Researcher: A tyrosine, able both to stack and to hydrogen-bond, sits on a strand at the site on our target, a peptidylprolyl isomerase from Pentapetalae.

The target sequence is MKVPMVTTESGLQYKDIKVGRGPSPPVGFQVAANYVAMVPSGQIFDSSLEKGRPYIFRVGADQVVKGLDEGILSMKVGGLRRLYVPGSLAFPKGLTSAPGRPRVAPNSPVVFDVSLEFIPGLESDDE

The starting nanobody is QVQLVETGGGLVQAGGSLRLSCAASGNFFRFYDMGWYRQAPGKQRELVAAIDFFGRTAYADSVQGRFTISRDNAKNAVYLQMNSLTPEDTAVYFCNAGSPESPLSLELADYWGQGTQVTVSS

Here is the predicted structure of the unmutated complex.
């Protein structure tokens, strides 16, 4: 089954692998999310799943790279989204990864798989 | 933002016990690594005890065996049981909440309480 690609005005692209049934995060709310971050070859440079715990950040507040900050706002809790992030919205100066992980060249596009797990303070009825 | 409120400080005689509590705002507690730090006058703030997301604990050498950190995710609280107190334990004690570092992060997300005074008289 083919999942449609969405392109936003910023140039961020994404596919909803799973559409959540819970609320979307209001701007300024903190969320708990899991992610797998990949270079264009598909090699992973970081993963919250490997660490066994979700990552927590405030959405729409410039606390995370721009592509994630934008890409999560239209997700719903329980969703899984693949973000195709242009380099200007990711790591403009590049990223030196941990030993054994691929480098991210300056302005390189990246791919994030993001699961929106929980928005504390916005209780979901379908738990 | 996460807000942390410490209670349970006060004056106690040497050899006594106190239990500190840190109440977190109800939204995020279970997802953070929690810790207790202390700062005595003229000294740097130092880690006393930590309990991570997975429940694993660590202690400063000076408190090992006397202090116990615990967390209760259902109550959004972290505790520090302090036994066998000595005047050297006199300090302001601070609750701390932090998330793990991520290369996707643009800033550190540590949160601190206002502190609670513990005074141990001899």
């Amino acid at each position: 089954m083919k999942v449609p690609m969405v392109t936003t005005e910023s140039g961020l692209q994404y596919k909803d692998i799973k559409v959540g049934r819970g609320p979307s995060p209001p701007v300024g709310f903190q969320v708990a999310a899991n992610y797998v971050a990949m270079v264009p070859s598909g090699q992973i440079f970081d993963s919250s799943l490997e660490k066994g715990r979700p990552y927590i950040f405030r959405v729409g507040a410039d606390q995370v790279v721009k592509g994630l900050d934008e890409g999560i706002l239209s997700m719903k809790v329980g969703g899984l989204r693949r973000l195709y992030v242009p380099g200007s919205l990711a790591f403009p100066k590049g990223l030196t990864s941990a030993p054994g992980r691929p480098r991210v060249a300056p302005n390189s596009p990246v791919v994030f798989d993001v699961s929106l797990e929980f928005i504390p303070g916005l209780e979901s009825d379908d738990e | 933002q996460v807000q942390l409120v410490e209670t349970g400080g006060g004056l106690v005689q040497a050899g006594g016990s106190l239990r500190l509590s840190c109440a977190a705002s109800g939204n995020f507690f279970r997802f953070y690594d929690m810790g207790w730090y202390r700062q005595a006058p003229g000294k740097q703030r130092e880690l006393v005890a930590a309990i991570d997301f997975f429940g694993r604990t660590a202690y400063a050498d000076s408190v090992q065996g006397r202090f116990t950190i615990s967390r209760d995710n259902a109550k959004n609280a972290v505790y520090l049981q302090m036994n066998s107190l000595t005047p050297e334990d006199t300090a302001v004690y601070f609750c701390n909440a932090g998330s793990p570092e991520s290369p996707l992060s643009l800033e550190l997300a540590d949160y601190w309480g206002q502190g609670t005074q513990v005074t141990v008289s001899s």

Modeller: All structures and outcomes here come from computation, not experiment. Numbering is sequential along each chain. Replaced residues belong to the binder, and the residues they touch belong to the target.

Researcher: What do Leu104→Met and Leu106→Met do in CDR3?

Modeller: Neither leucine has known partners, since the starting nanobody cannot be placed reliably. The pair is expected to hurt. Placement stays uncertain, so contacts cannot say why.

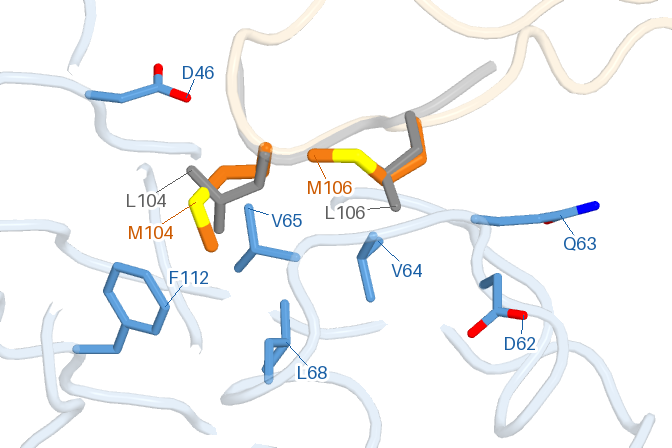
Leu104→Met and Leu106→Met near target Val64, Val65 and Leu68, with old side chains gray, new ones orange and target residues blue. In every panel, a dashed line is a polar contact in that particular model; a bond that most other predictions lack is treated as absent in the text.

Researcher: And Ser102→Leu with Leu104→Ala, in that same loop?

Modeller: This design is predicted to bind worse, with no dependable pose before or after.

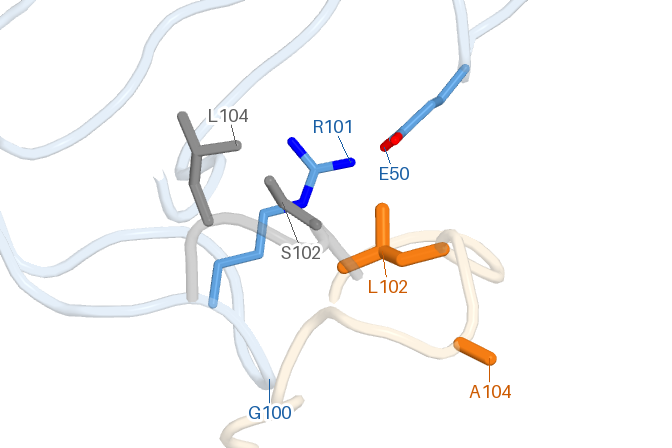
Ser102→Leu and Leu104→Ala near target Glu50 and Arg101, with the old binder laid onto the new pose.

Researcher: What about Asn27→Phe in CDR1 and Tyr111→Asp in CDR3?

Modeller: Their original contacts are also unknown. These replacements are expected to hurt, and the pose remains unresolved. The starting nanobody stays the parent sequence.

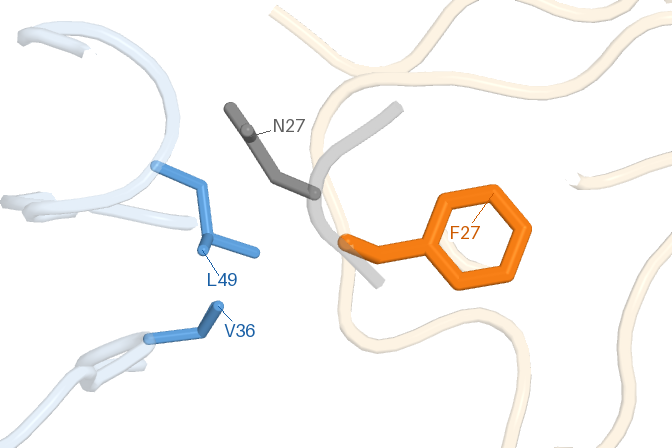
Asn27→Phe near target Val36 and Leu49, with the old binder laid onto the new pose.

Researcher: How does Ser99→Gln fare in CDR3?

Modeller: The serine has no assignable partner. The design is predicted to bind far better and becomes the parent sequence. A defined pose emerges, with Gln99 against Tyr55 and Ile56 and hydrogen-bonded to the Ile56 backbone. Its longer side chain probably reaches a strand edge that serine cannot.

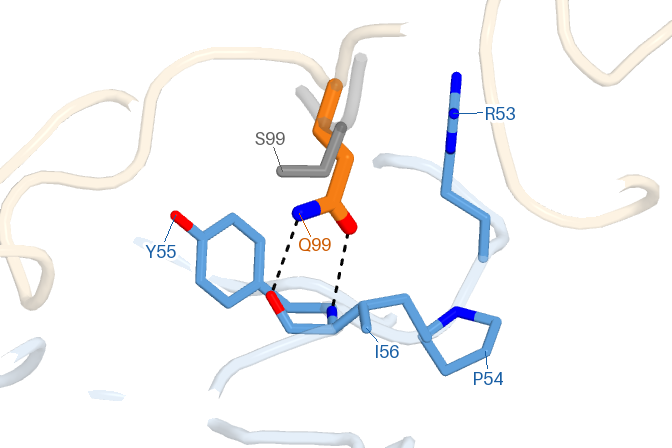
Ser99→Gln with target Tyr55 and Ile56.

Researcher: Phe28 in CDR1 touches Gln30, Val31, Ile56 and Pro120, while Ser105 in CDR3 packs against and hydrogen-bonds to Tyr55. What of Phe28→Ile with Ser105→Ala?

Modeller: Predicted binding is about the same, so the parent sequence stands. Ile28 keeps only Pro120, and Ala105 just grazes the target. Binder Tyr32 gains a hydrogen bond to Gln30, perhaps compensating.

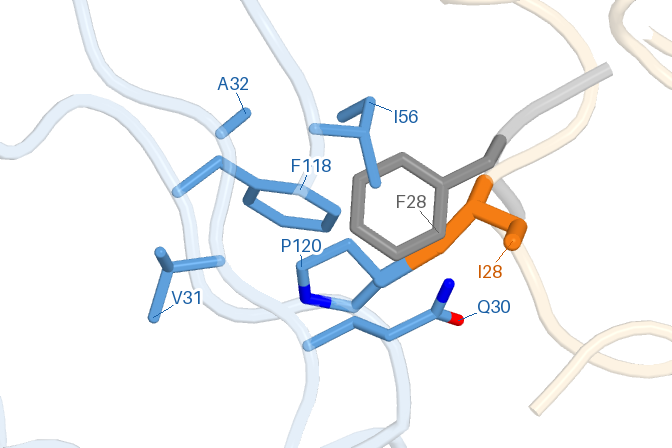
Phe28→Ile with target Gln30, Ile56 and Pro120.

Researcher: And Phe31→Tyr? That CDR1 ring rests on Pro54, Ile56 and Phe118, and its backbone hydrogen-bonds to Arg53.

Modeller: Little change is expected, and it is not kept. Tyrosine retains the backbone bond and Ile56, which apparently suffice.

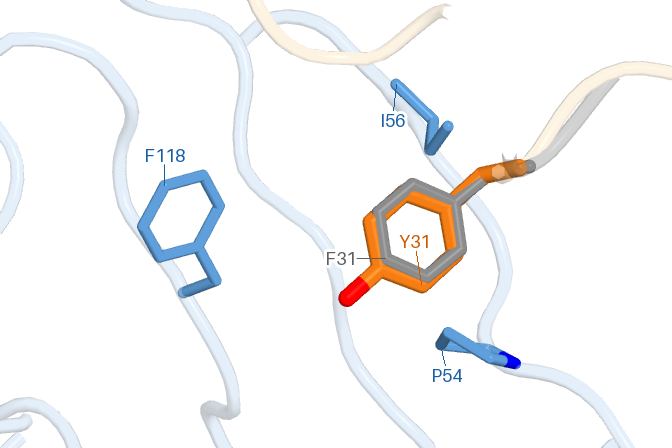
Phe31→Tyr with target Pro54, Ile56 and Phe118.

Researcher: Phe53 in CDR2 lies against Arg53. Ser102 hydrogen-bonds to Tyr35 and touches Tyr55. What do Phe53→Tyr and Ser102→Tyr do?

Modeller: Together they are expected to hurt. Tyr53 still meets Arg53. Tyr102 touches Tyr35, Ser48, Lys51 and Tyr55 but loses the hydrogen bond, and binder Glu101 loses its backbone bond to Lys51. The bulky ring may displace the loop.

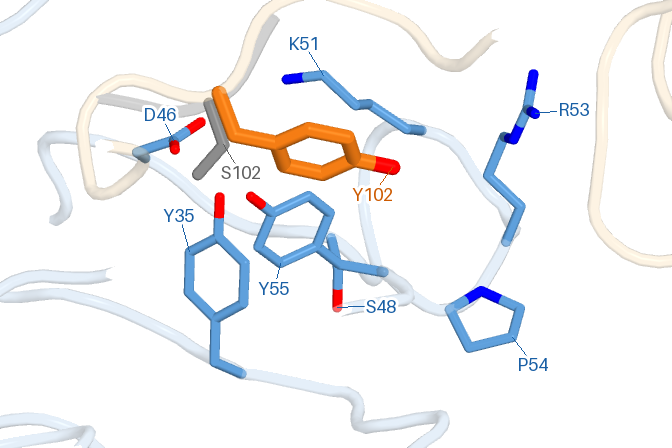
Ser102→Tyr with target Tyr35, Ser48, Lys51 and Tyr55.

Researcher: What about Tyr32→Arg with Leu104→Trp? Tyr32 only brushes Gln30, Arg53 and Ile56. Leu104 nestles among Tyr35, Phe45, Leu68, Phe91 and Phe112, pairing backbones with Val65.

Modeller: The design is predicted to bind far worse, and no reliable pose survives. Tryptophan may overfill that hydrophobic pocket, or the arginine may repel target Arg53.

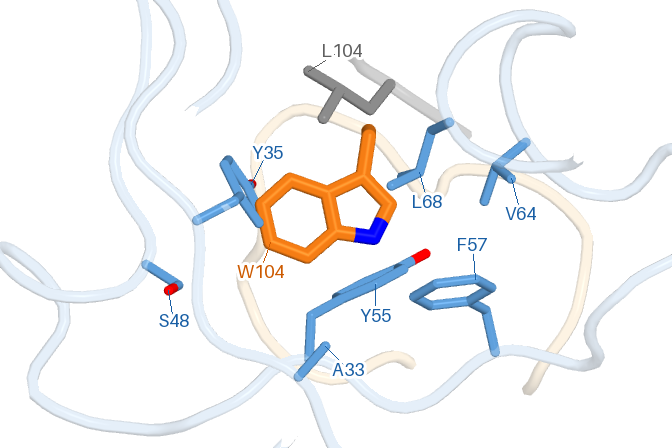
Leu104→Trp laid onto the earlier design's pose, with target Tyr35, Tyr55 and Leu68.

Researcher: And Phe53→Tyr with Gln99→Trp, changing the residues against Arg53 and against Tyr55 and Ile56?

Modeller: They are expected to hurt badly, and placement becomes uncertain. Tryptophan lacks the amide that bonds to the Ile56 backbone. It is the likelier cause, since an earlier design with Tyr53 holds its pose.

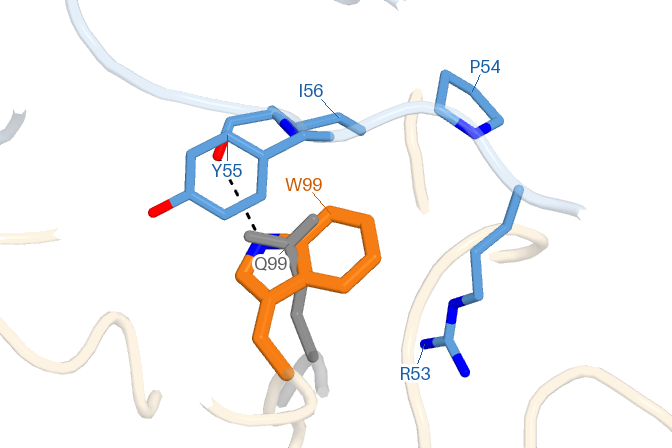
Gln99→Trp with target Tyr55 and Ile56.

Researcher: How about Phe31→Ile and Phe53→Trp, at the Pro54, Ile56 and Phe118 patch and at Arg53?

Modeller: Much worse binding is predicted. Ile31 keeps its backbone bond, Ile56 and Phe118, but Trp53 hardly reaches Arg53, and binder Phe54 leaves Gly52. Poorer CDR2 packing may be responsible, though neither replacement is isolated.

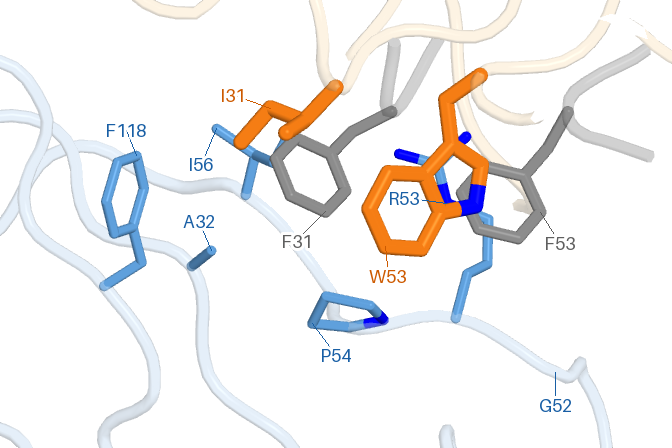
Phe31→Ile and Phe53→Trp with target Gly52, Arg53, Ile56 and Phe118.

Researcher: Leu104 occupies the pocket, and Ala109 in CDR3 has no lasting contact. What do Leu104→Ile and Ala109→Gln do?

Modeller: They are expected to help, and both enter the parent sequence. Ile104 touches Tyr35, Tyr55, Leu68 and Phe112 and keeps the Val65 backbone bond. Gln109 hydrogen-bonds to Tyr55 and packs against Gln63, while binder Ser102 gains a bond to Asp46. The added polar contacts may explain the gain.

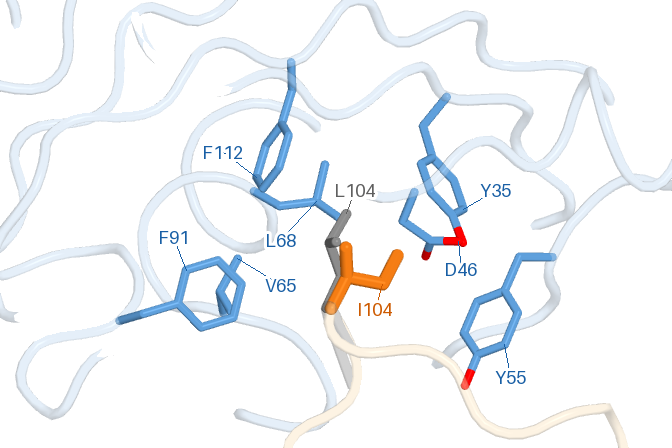
Leu104→Ile with target Tyr35, Tyr55, Leu68 and Phe112.

Researcher: And Pro100→Gln with Ser102→Ile? The CDR3 proline leans on Arg53, and the serine now bonds to Tyr35 and Asp46.

Modeller: This design is predicted to bind worse. Gln100 leaves Arg53 and only skims Tyr55. Ile102 touches both target tyrosines but has no hydroxyl. Lost hydrogen bonds or a looser loop could account for it.

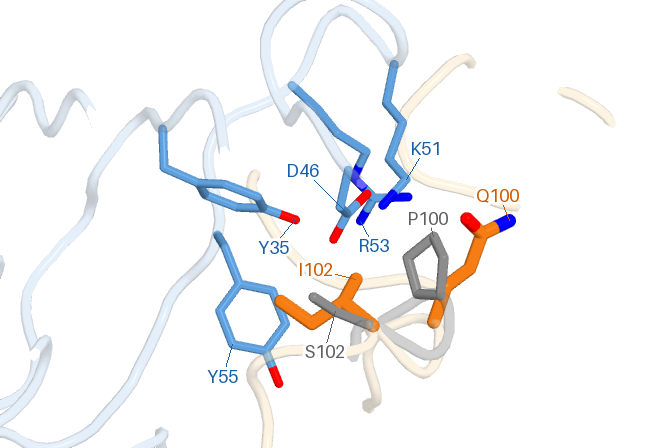
Pro100→Gln and Ser102→Ile with target Tyr35, Asp46, Arg53 and Tyr55.

Researcher: What about Phe31→Tyr, on its hydrophobic patch, with Ser105→Ala, where serine bonds to Tyr55?

Modeller: No real difference is predicted, and neither is kept. Tyr31 holds its backbone bond, Ile56 and Phe118, while Ala105 makes only glancing contacts. The serine's hydrogen bond seems dispensable.

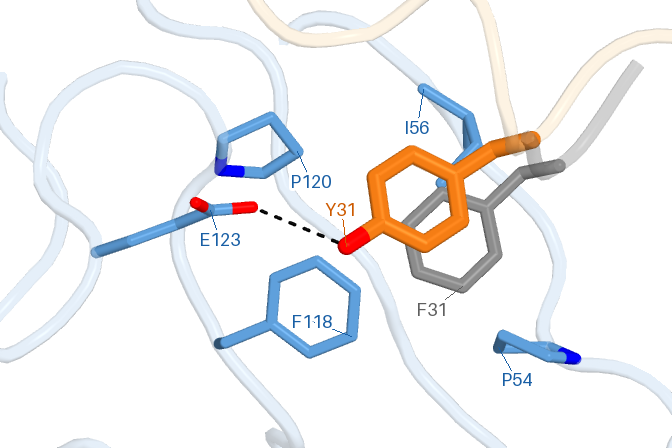
Phe31→Tyr with target Pro54, Ile56 and Phe118.

Researcher: Pro103 in CDR3 touches Asp46 and Leu95, and Ser105 still bonds to Tyr55. How do Pro103→Ala and Ser105→Ala fare?

Modeller: Better binding is predicted, making this the parent sequence. Ala103 packs against Phe45 and Asp46, and its backbone hydrogen-bonds to Asp46, plausibly through the NH that proline lacks. Ala105 rests on Tyr55. Binder Glu101 regains its backbone bond to Lys51, although Ser102 loses its bond to Asp46 and Glu107 leaves Gln63. Ala105 appears in two neutral designs, which points to Ala103 without isolating it.

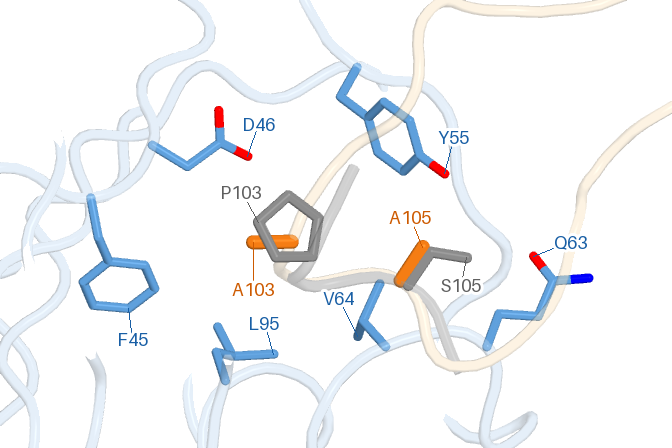
Pro103→Ala and Ser105→Ala with target Phe45, Asp46 and Tyr55.

Researcher: And Asp33→Val with Gly98→Asn? Asp33 in CDR1 forms a salt bridge with Arg53, which Gly98 in CDR3 scarcely touches.

Modeller: The pair is expected to hurt greatly. Val33 only grazes Arg53, Asn98 finds no steady partner, and binder Gln109 shifts from Tyr55 to the Ile56 backbone. Losing the charge pair probably matters, and replacing glycine may also strain the loop.

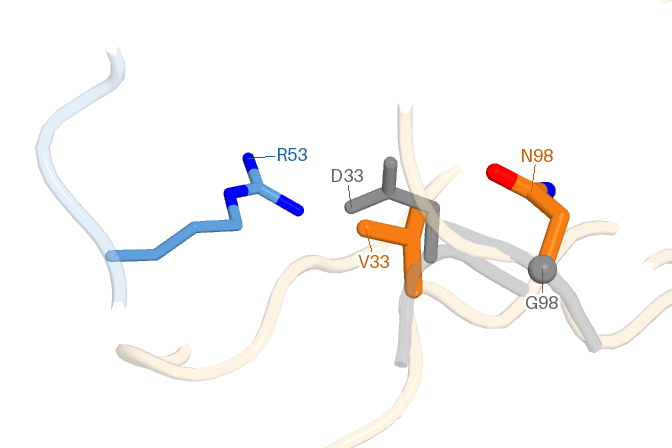
Asp33→Val and Gly98→Asn with target Arg53.

Researcher: What about Phe31→Tyr with Leu106→Pro? Phe31 holds its usual patch. Leu106 pairs backbones with Gln63 and touches Gln63, Val64 and Val65.

Modeller: Binding is expected to stay about level, so the parent sequence stands. Tyr31 keeps the phenylalanine's contacts, but Pro106 loses steady contact and binder Gln109 leaves Tyr55. The contacts do not explain why this costs so little.

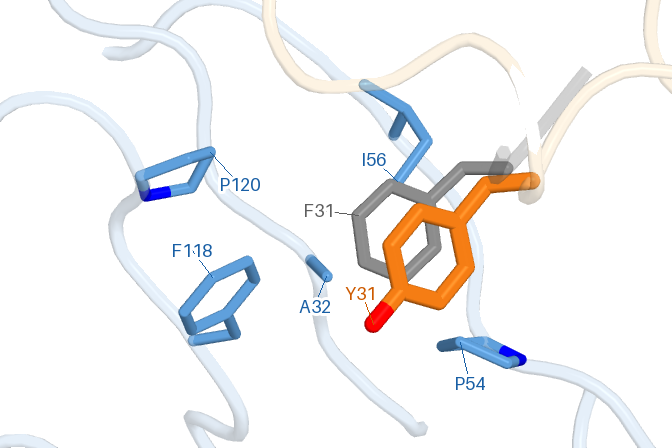
Phe31→Tyr with target Pro54, Ile56 and Phe118.

Researcher: Which design is best overall?

Modeller: The one carrying Ser99→Gln, Pro103→Ala, Leu104→Ile, Ser105→Ala and Ala109→Gln. It is predicted to bind far better than the start, with moderate confidence in the interface.

Its sequence is QVQLVETGGGLVQAGGSLRLSCAASGNFFRFYDMGWYRQAPGKQRELVAAIDFFGRTAYADSVQGRFTISRDNAKNAVYLQMNSLTPEDTAVYFCNAGQPESAIALELQDYWGQGTQVTVSS

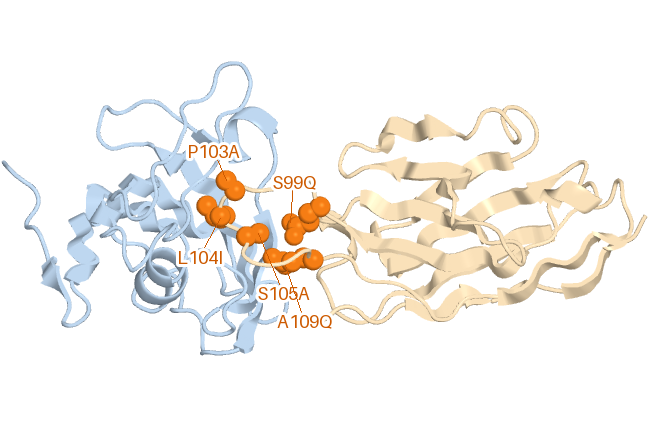
The final complex, with the target pale blue, the binder pale orange and side chains that differ from the start as orange spheres.

Researcher: What does this target want from a binder?

Modeller: The predictions favor a CDR3 gathered around target Tyr55. Most clearly, they favor glutamine at binder position 99, reaching the Ile56 backbone. From paired replacements, they also favor a small hydrogen-bonding side chain at 102, a free backbone NH at 103, a medium aliphatic side chain in the pocket at 104, and glutamine at 109. Target Arg53 appears best served by binder Asp33, Phe53 and Pro100.

Binder position 31 accepts phenylalanine or tyrosine, and 28, 105 and 106 seem tolerant. The predictions argue against tryptophan at 53, 99 or 104, bulky side chains at 102, and removing the charge at 33, although each of those comes with a second replacement.